# Replacements in a minibinder against chorismate mutase

The target is chorismate mutase from Actinomycetospora.

Target sequence: MSDELEVLRAELDGIDEALYALVRDRMRCIERVGAVKARAGTPVFQPGRAAEVERQAAARAREHGLDEGFLVRLADLLMAEAIRVEEAIVARGTGQAGVSNDGPANSPPT

Starting binder sequence: SIREQYMKYVAQELGLDSSKDYDTLVDLSRERVKNDEELRELLDKFVDALENSKNPEDYIKANEELVKQIQARQ

Modelled complex:
Amino acid sequence: MSDELEVLRAELDGIDEALYALVRDRMRCIERVGAVKARAGTPVFQPGRAAEVERQAAARAREHGLDEGFLVRLADLLMAEAIRVEEAIVARGTGQAGVSNDGPANSPPT
Amino acid sequence: SIREQYMKYVAQELGLDSSKDYDTLVDLSRERVKNDEELRELLDKFVDALENSKNPEDYIKANEELVKQIQARQ
């Protein structure tokens, strides 16, 4: 009985390790997106793209039998961290982030 | 949070310093549009959706409509 729970916990540990590796891979891609945005002058936050990502998370939740609120919150968390990293990269490429009041908002990559 | 980013974007469209915190940006935005009935109503709908709606479509659509009308006045 306790062995059954231990087996499931080991399975979860393996799933979590794969998940964390995918998060690492995602962040490596975000660094490249940030570099592109810095060179092109593209705003980090783009509300149209952010909305698309949120809508897709809701749709994927329905497809996979997951709670919609949960998967949208997960997507938002990933986008928030992406924005933090992209802002740092854009700031290094442009000297100082946020110097323009007319500047566009930060956005996750497409 | 992404909801804070939507608010920062609206503040930027209104010509405000978007580096302020969320509550300050809401207050400044309301003051900026207080004499424009349509923008005031759209901003109130947007802020309510940001704070209270569990459905992202509510604040996404409210954001789109509000930004459209802000830009129309520029």

Each reported effect comes from a computed assessment of a predicted interface, so neither structures nor outcomes are measured.

## Phe for Tyr6, Ile for Glu57

With phenylalanine in place of the binder's Tyr6 and isoleucine in place of its Glu57, the predicted outcome is a large loss of affinity. The comparison is with the reference, the best design so far, here the starting binder.

In the reference, Tyr6 rests on target Phe45 and Pro47 and hydrogen-bonds to target Glu54 and the Ala51 backbone, while Glu57 forms a salt bridge with target Arg55. The mutant has no reliable pose, perhaps because neither new side chain can make these polar contacts.

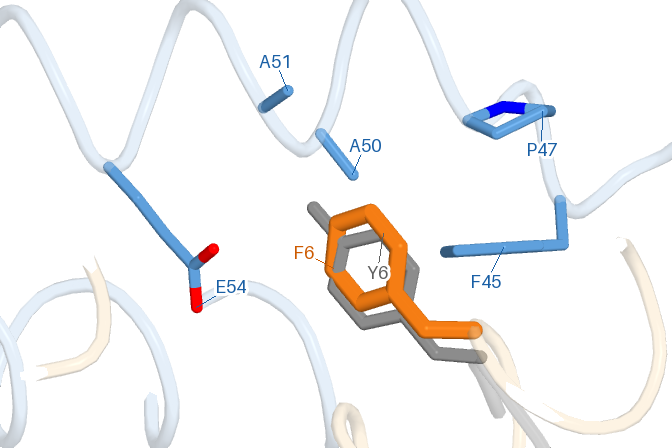
Phenylalanine (orange) in place of Tyr6 (gray), with target Phe45, Pro47, Ala51 and Glu54 (blue). Throughout, dashed lines are the polar contacts of just the one model drawn; the text goes by what most predictions agree on, which may be fewer bonds.

## Lys for Arg3, Glu for Gln5, Arg for Tyr6

Carrying lysine in place of Arg3, glutamate in place of Gln5 and arginine in place of Tyr6, the binder is predicted to bind far worse than the reference. Arg3 has no stable target contact, while Gln5 lies against target Phe45 and Ile83. The mutant cannot be placed confidently, so its contacts offer no explanation.

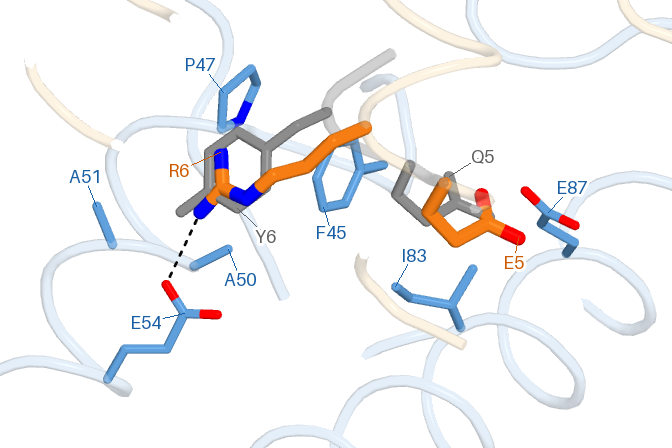
Glutamate in place of Gln5 and arginine in place of Tyr6, with target Phe45, Glu54 and Ile83.

## Lys for Ile2, Val for Tyr9, Tyr for Gln12

Lysine in place of Ile2, valine in place of Tyr9 and tyrosine in place of Gln12 likely make a much looser binder. In the reference, Ile2 meets target Asp76 and Met79, Tyr9 covers target Phe45 and Pro47, and Gln12 hydrogen-bonds to the backbone of target Ala105. No dependable pose emerges, possibly because two nonpolar contacts are disturbed together.

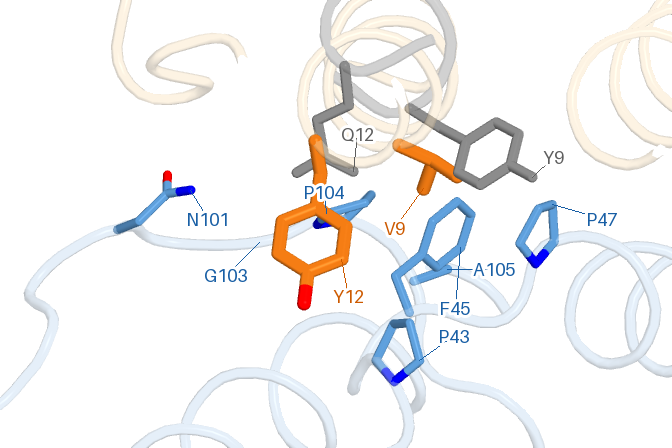
Valine in place of Tyr9 and tyrosine in place of Gln12, with target Phe45, Pro47 and Ala105.

## Glu for Gln5, Arg for Tyr6, Phe for Asn63

The form with glutamate in place of Gln5, arginine in place of Tyr6 and phenylalanine in place of Asn63 is predicted to grip the target more tightly. It becomes the reference.

Glu5 keeps the packing against target Phe45 and Ile83, although it sits near the like charge of target Glu87. Arg6 stays on target Phe45 and exchanges tyrosine's hydrogen bonds for a salt bridge with target Glu54. Phe63 rests on target Pro47, which Asn63 only grazes. The pose shifts, and binder Tyr59 loses its hydrogen bond to target Glu54.

Glu5 and Arg6 fare badly alongside Lys3, so Phe63 may compensate for the proline contact that position 6 gives up. No mutant isolates its effect.

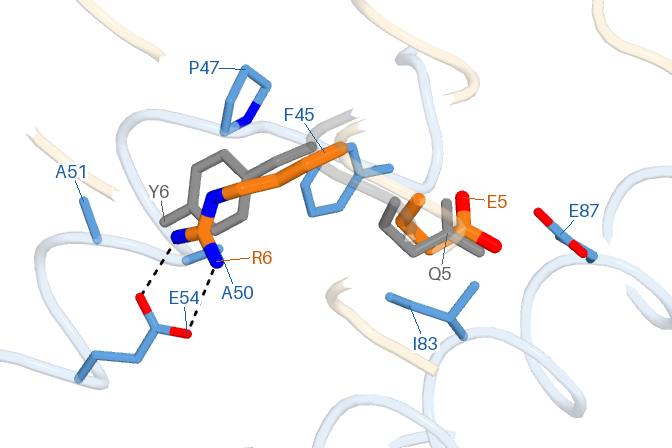
Glutamate in place of Gln5 and arginine in place of Tyr6, with target Phe45, Glu54 and Glu87.

## Asn for Glu5, Trp for Phe63, Val for Glu64

Asparagine in place of Glu5, tryptophan in place of Phe63 and valine in place of Glu64 yield a binder expected to grip far less firmly. Its pose is uncertain. Valine cannot reproduce the salt bridge from Glu64 to target Arg55, and tryptophan may be too bulky at target Pro47.

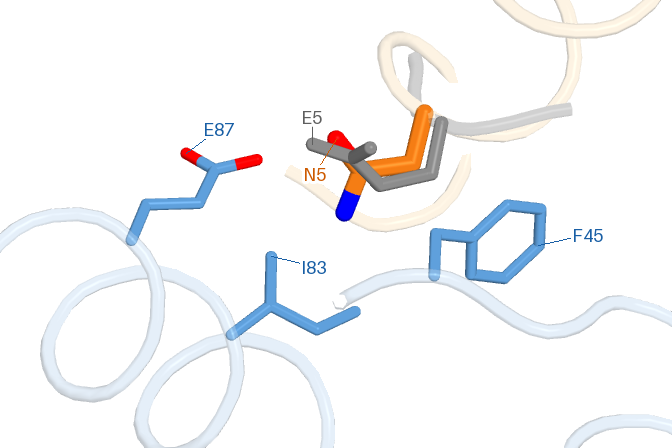
Asparagine in place of Glu5, overlaid on the reference pose, with target Phe45, Ile83 and Glu87.

## Tyr for Arg6, Arg for Tyr59, Lys for Ile60

In short, the prediction for tyrosine in place of Arg6, arginine in place of Tyr59 and lysine in place of Ile60 is far worse. Tyr59 contacts the target only lightly, but Arg6 pairs with target Glu54 and Ile60 lies against target Ala51 and Arg55. Losing that pair and putting lysine beside a positive target residue may explain why no clear pose appears.

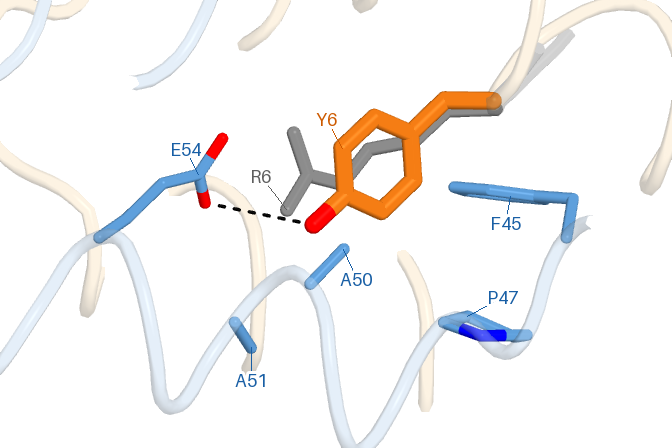
Tyrosine in place of Arg6, with target Phe45, Pro47 and Glu54.

## Ile for Glu5, Asp for Ile60

For isoleucine in place of Glu5 and aspartate in place of Ile60, the predicted outcome is a large loss of affinity. The mutant lacks a trustworthy pose. A short, charged aspartate is plausibly a poor substitute for isoleucine against target Ala51 and Arg55, though Ile5 may also contribute.

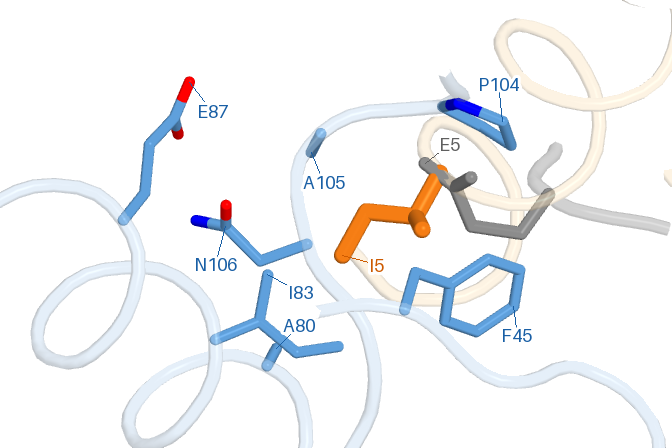
Isoleucine in place of Glu5, with target Phe45, Ala80, Ile83 and Glu87.

## Arg for Tyr59, Gln for Lys61

Carrying arginine in place of Tyr59 and glutamine in place of Lys61, the binder is predicted to bind better, and both replacements carry forward. Tyr59 skims target Glu54, Val72 and Asp76, and Arg59 skims only the last two. Position 61 has no lasting target contact in either form. The contacts do not explain the gain, although a positive charge may suit the acidic surroundings of position 59.

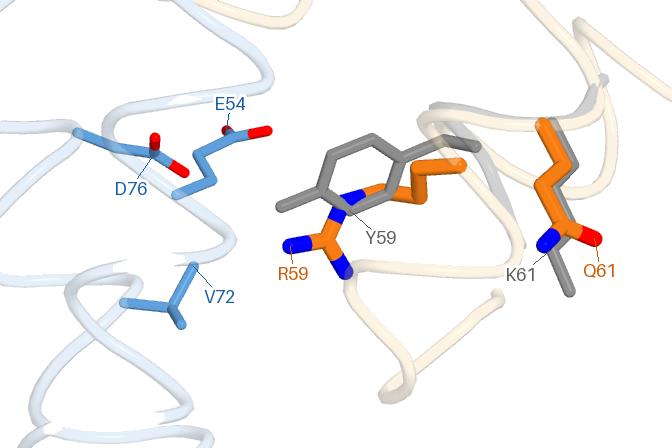
Arginine in place of Tyr59 and glutamine in place of Lys61, with target Glu54, Val72 and Asp76.

## Leu for Glu5, Lys for Arg6

Leucine in place of Glu5 and lysine in place of Arg6 likely make the binder looser than the reference. Leu5 sits against target Ala80 and Ile83, and Lys6 keeps the salt bridge to target Glu54, but both positions let go of target Phe45. The pose shifts, bringing Ile60 onto target Glu54 and Phe63 onto target Phe45, which apparently does not make up the difference.

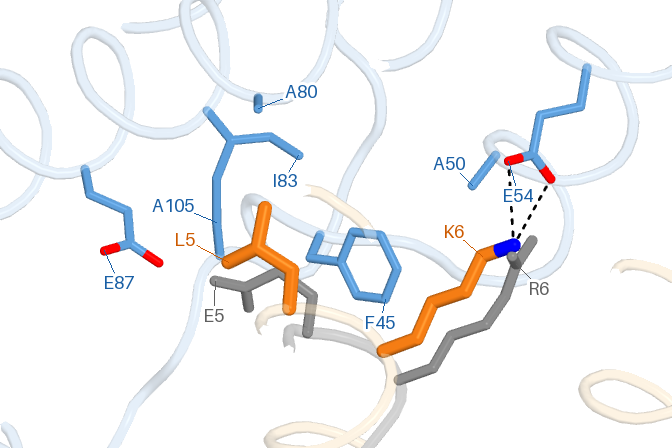
Leucine in place of Glu5 and lysine in place of Arg6, with target Phe45, Glu54 and Ile83.

## Lys for Ile2, Trp for Tyr9, Gln for Glu57

The form with lysine in place of Ile2, tryptophan in place of Tyr9 and glutamine in place of Glu57 is predicted to grip much less tightly. It finds no convincing pose. Possible causes are a charge beside target Met79, a larger ring at target Phe45 and Pro47, and the missing salt bridge to target Arg55.

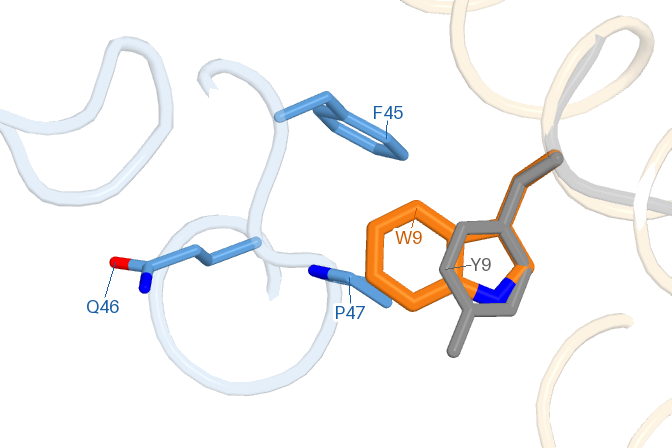
Tryptophan in place of Tyr9, overlaid on the reference pose, with target Phe45, Gln46 and Pro47.

## Lys for Arg3, Ala for Phe46, Ala for Pro56

Lysine in place of Arg3 and alanine in place of both Phe46 and Pro56 yield a binder expected to grip more firmly. This mutant becomes the reference.

Binder positions 3 and 46 make no consistent target contact before or after. Ala56 touches target Val72 as proline does, while Arg59 gains a salt bridge with target Asp76. Alanine may let the start of the binder's fourth helix settle differently, but the three effects cannot be separated.

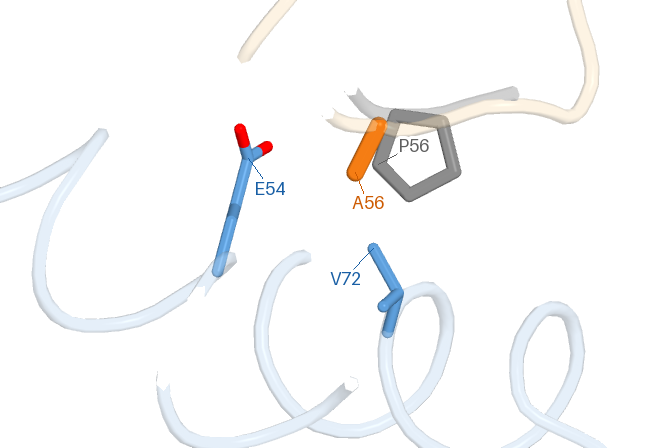
Alanine in place of Pro56, with target Glu54 and Val72.

## Arg for Ile2, His for Arg6

Put briefly, arginine in place of Ile2 with histidine in place of Arg6 is computed to be far worse. Arg2 trades packing against target Asp76 and Met79 for a salt bridge to that aspartate. His6 stays on target Phe45 but makes no bridge to target Glu54, which now pairs with binder Arg59. Ala56 also leaves target Val72. The new charge pairs seem unable to repay these losses.

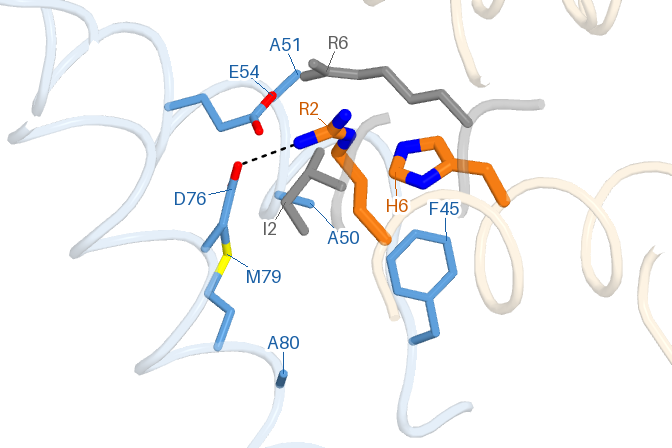
Arginine in place of Ile2 and histidine in place of Arg6, with target Phe45, Glu54, Asp76 and Met79.

## Ile for Tyr9, Val for Arg59

With isoleucine in place of Tyr9 and valine in place of Arg59, the predicted outcome is a steep loss of affinity. The pose is unresolved. The mutant removes both the ring on target Phe45 and Pro47 and the charge paired with target Asp76, and either could matter.

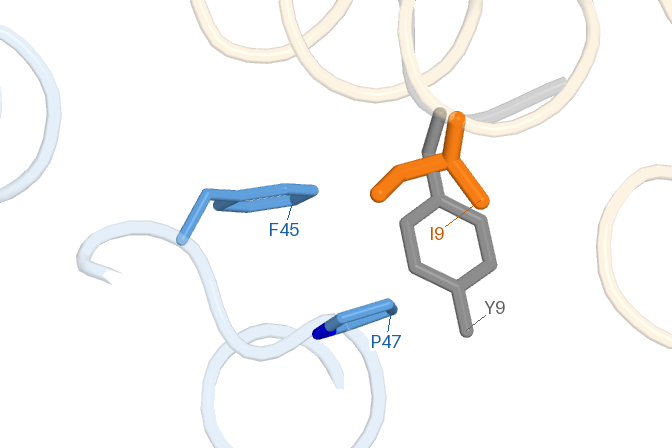
Isoleucine in place of Tyr9, with target Phe45 and Pro47.

## Leu for Glu5, Trp for Arg6, Val for Tyr9

Carrying leucine in place of Glu5, tryptophan in place of Arg6 and valine in place of Tyr9, the binder is predicted to bind far worse. All three reference side chains touch target Phe45, and Arg6 also pairs with target Glu54. The absence of a reliable pose suggests that hydrophobicity alone does not satisfy this patch.

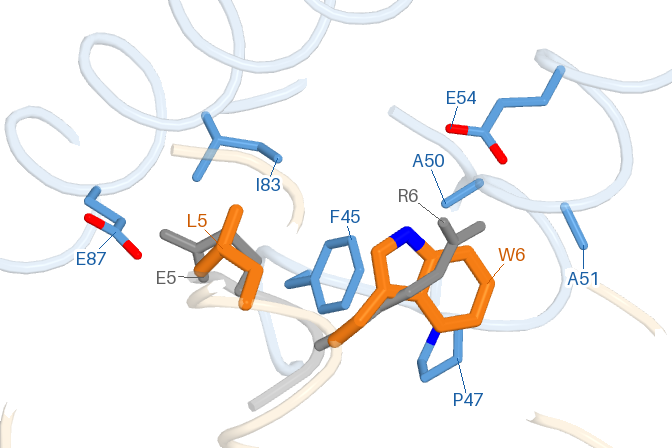
Leucine in place of Glu5 and tryptophan in place of Arg6, with target Phe45, Glu54 and Ile83.

## Gln for Glu5, Asp for Asn55

Glutamine in place of Glu5 and aspartate in place of Asn55 likely make the binder neither appreciably tighter nor looser, and the reference stays. Gln5 keeps the packing against target Phe45 and Ile83 without a like charge near target Glu87. Binder position 55, in a loop, has no regular target contact either way. The charge at position 5 therefore seems to matter little.

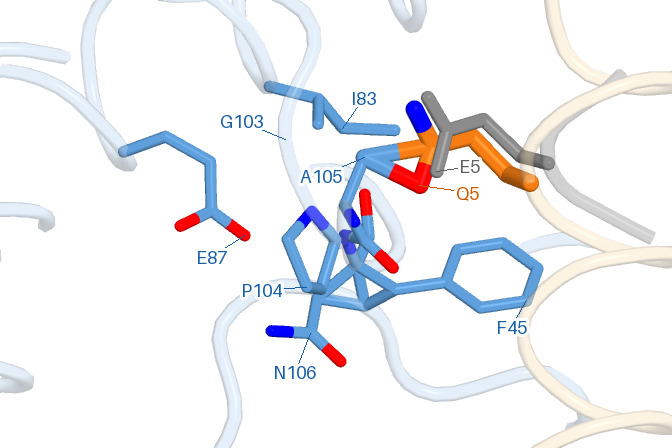
Glutamine in place of Glu5, with target Phe45, Ile83 and Glu87.

## Ile for Glu5, Asp for Phe63

The form with isoleucine in place of Glu5 and aspartate in place of Phe63 is expected to grip far less tightly. Ile5 keeps its position's packing and adds target Ala80, and Arg59 gains a bridge to target Glu54. However, Asp63 comes away from target Pro47, and Arg6 from target Phe45. These lost contacts are the likelier cause.

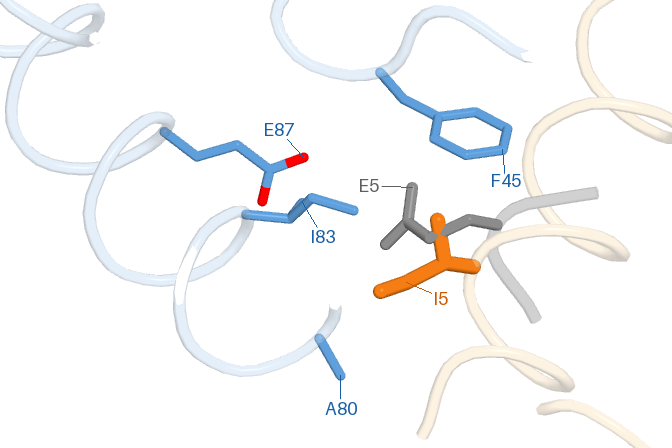
Isoleucine in place of Glu5, with target Phe45, Ala80 and Ile83.

## His for Glu5, His for Ile60, Asp for Glu64

Histidine in place of both Glu5 and Ile60, with aspartate in place of Glu64, yields a binder predicted to grip much less firmly. His5 preserves the packing against target Phe45 and Ile83. His60 keeps target Ala51 and hydrogen-bonds to target Glu54, but neither it nor the shorter Asp64 holds target Arg55. Ala56 also loses target Val72 and Arg59 its bridge to target Asp76, suggesting a poorer fit along the fourth helix.

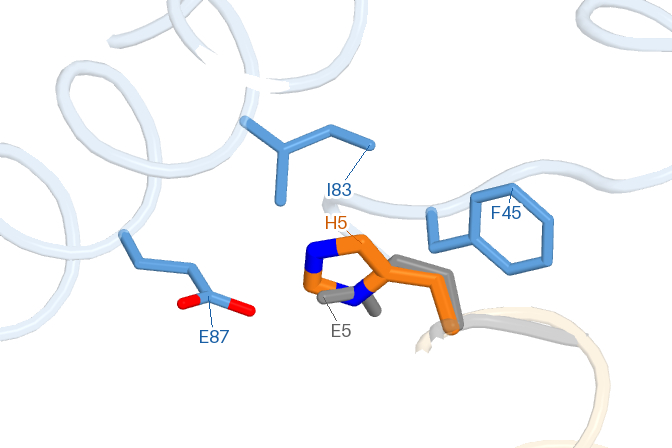
Histidine in place of Glu5, with target Phe45, Ile83 and Glu87.

## Asn for Arg6, Glu for Tyr9

The computed verdict on asparagine in place of Arg6 and glutamate in place of Tyr9 is much worse. No pose is well defined. Asparagine cannot form the salt bridge to target Glu54, and glutamate is probably a poor stand-in for a ring against target Phe45 and Pro47.

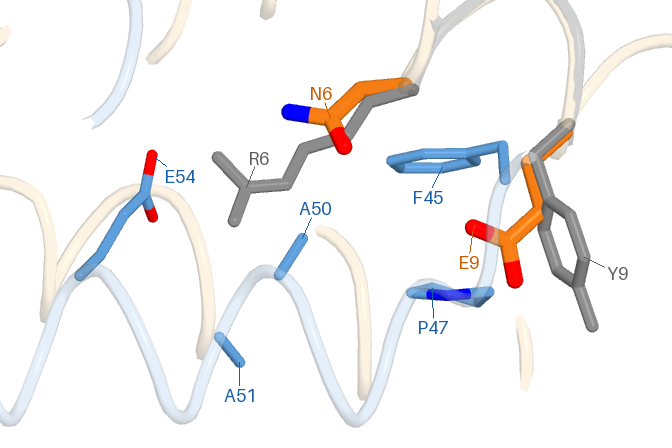
Asparagine in place of Arg6 and glutamate in place of Tyr9, overlaid on the reference pose, with target Phe45, Pro47 and Glu54.

## Trp for Ile2, Val for Ala56, Ser for Arg59

For tryptophan in place of Ile2, valine in place of Ala56 and serine in place of Arg59, the predicted outcome is a large loss of affinity. The mutant's placement is uncertain. The larger side chains may crowd target Met79 and Val72, and serine gives up the salt bridge to target Asp76.

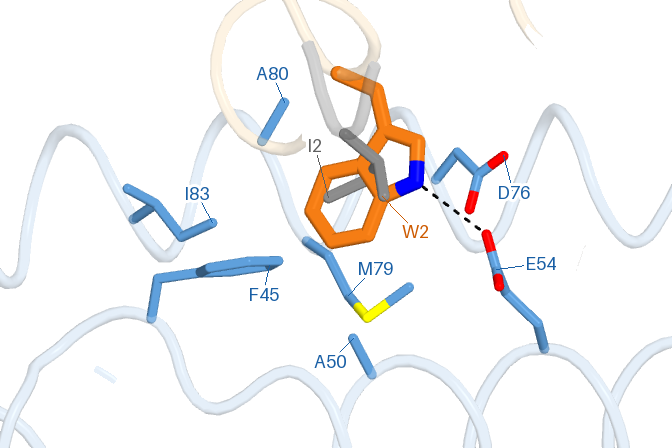
Tryptophan in place of Ile2, with target Asp76, Met79 and Ala80.

## The resulting design

The best design overall is the mutant that introduces Lys3, Ala46 and Ala56, and it inherits Glu5, Arg6, Arg59, Gln61 and Phe63. Its interface is modelled with confidence, and it is predicted to bind far better than the starting binder.

Final sequence: SIKEERMKYVAQELGLDSSKDYDTLVDLSRERVKNDEELRELLDKAVDALENSKNAEDRIQAFEELVKQIQARQ

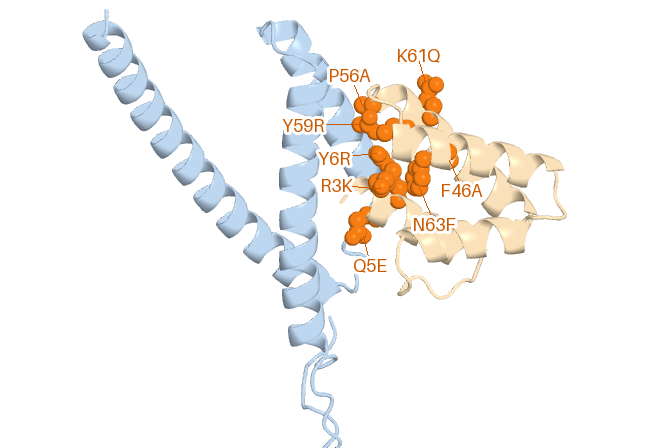
The final complex, with the target pale blue, the binder pale orange and side chains that differ from the start as orange spheres.

## What the target wants from a binder

Every mutant combines replacements, so preferences at single positions are inferences. On the binder's first helix, the predictions favor surrounding target Phe45. Tyrosine at position 9 covers it and target Pro47. Arginine at 6 touches it while pairing with target Glu54, an arrangement favored only in designs that also have Phe63. Glutamate or glutamine at 5 spans target Phe45 and Ile83, and isoleucine at 2 supplies nonpolar packing at target Met79.

On the fourth helix, the predictions favor a compact residue at 56 against target Val72, arginine at 59 for target Asp76, isoleucine at 60 against target Ala51 and Arg55, and phenylalanine at 63 on target Pro47. Glutamates at 57 and 64 both pair with target Arg55.

The predictions disfavor combinations that put charge at the packing positions 2, 9, 60 or 63, replace Tyr9, or shorten or neutralize the glutamates facing target Arg55. They also argue against accepting a new salt bridge at the cost of established packing.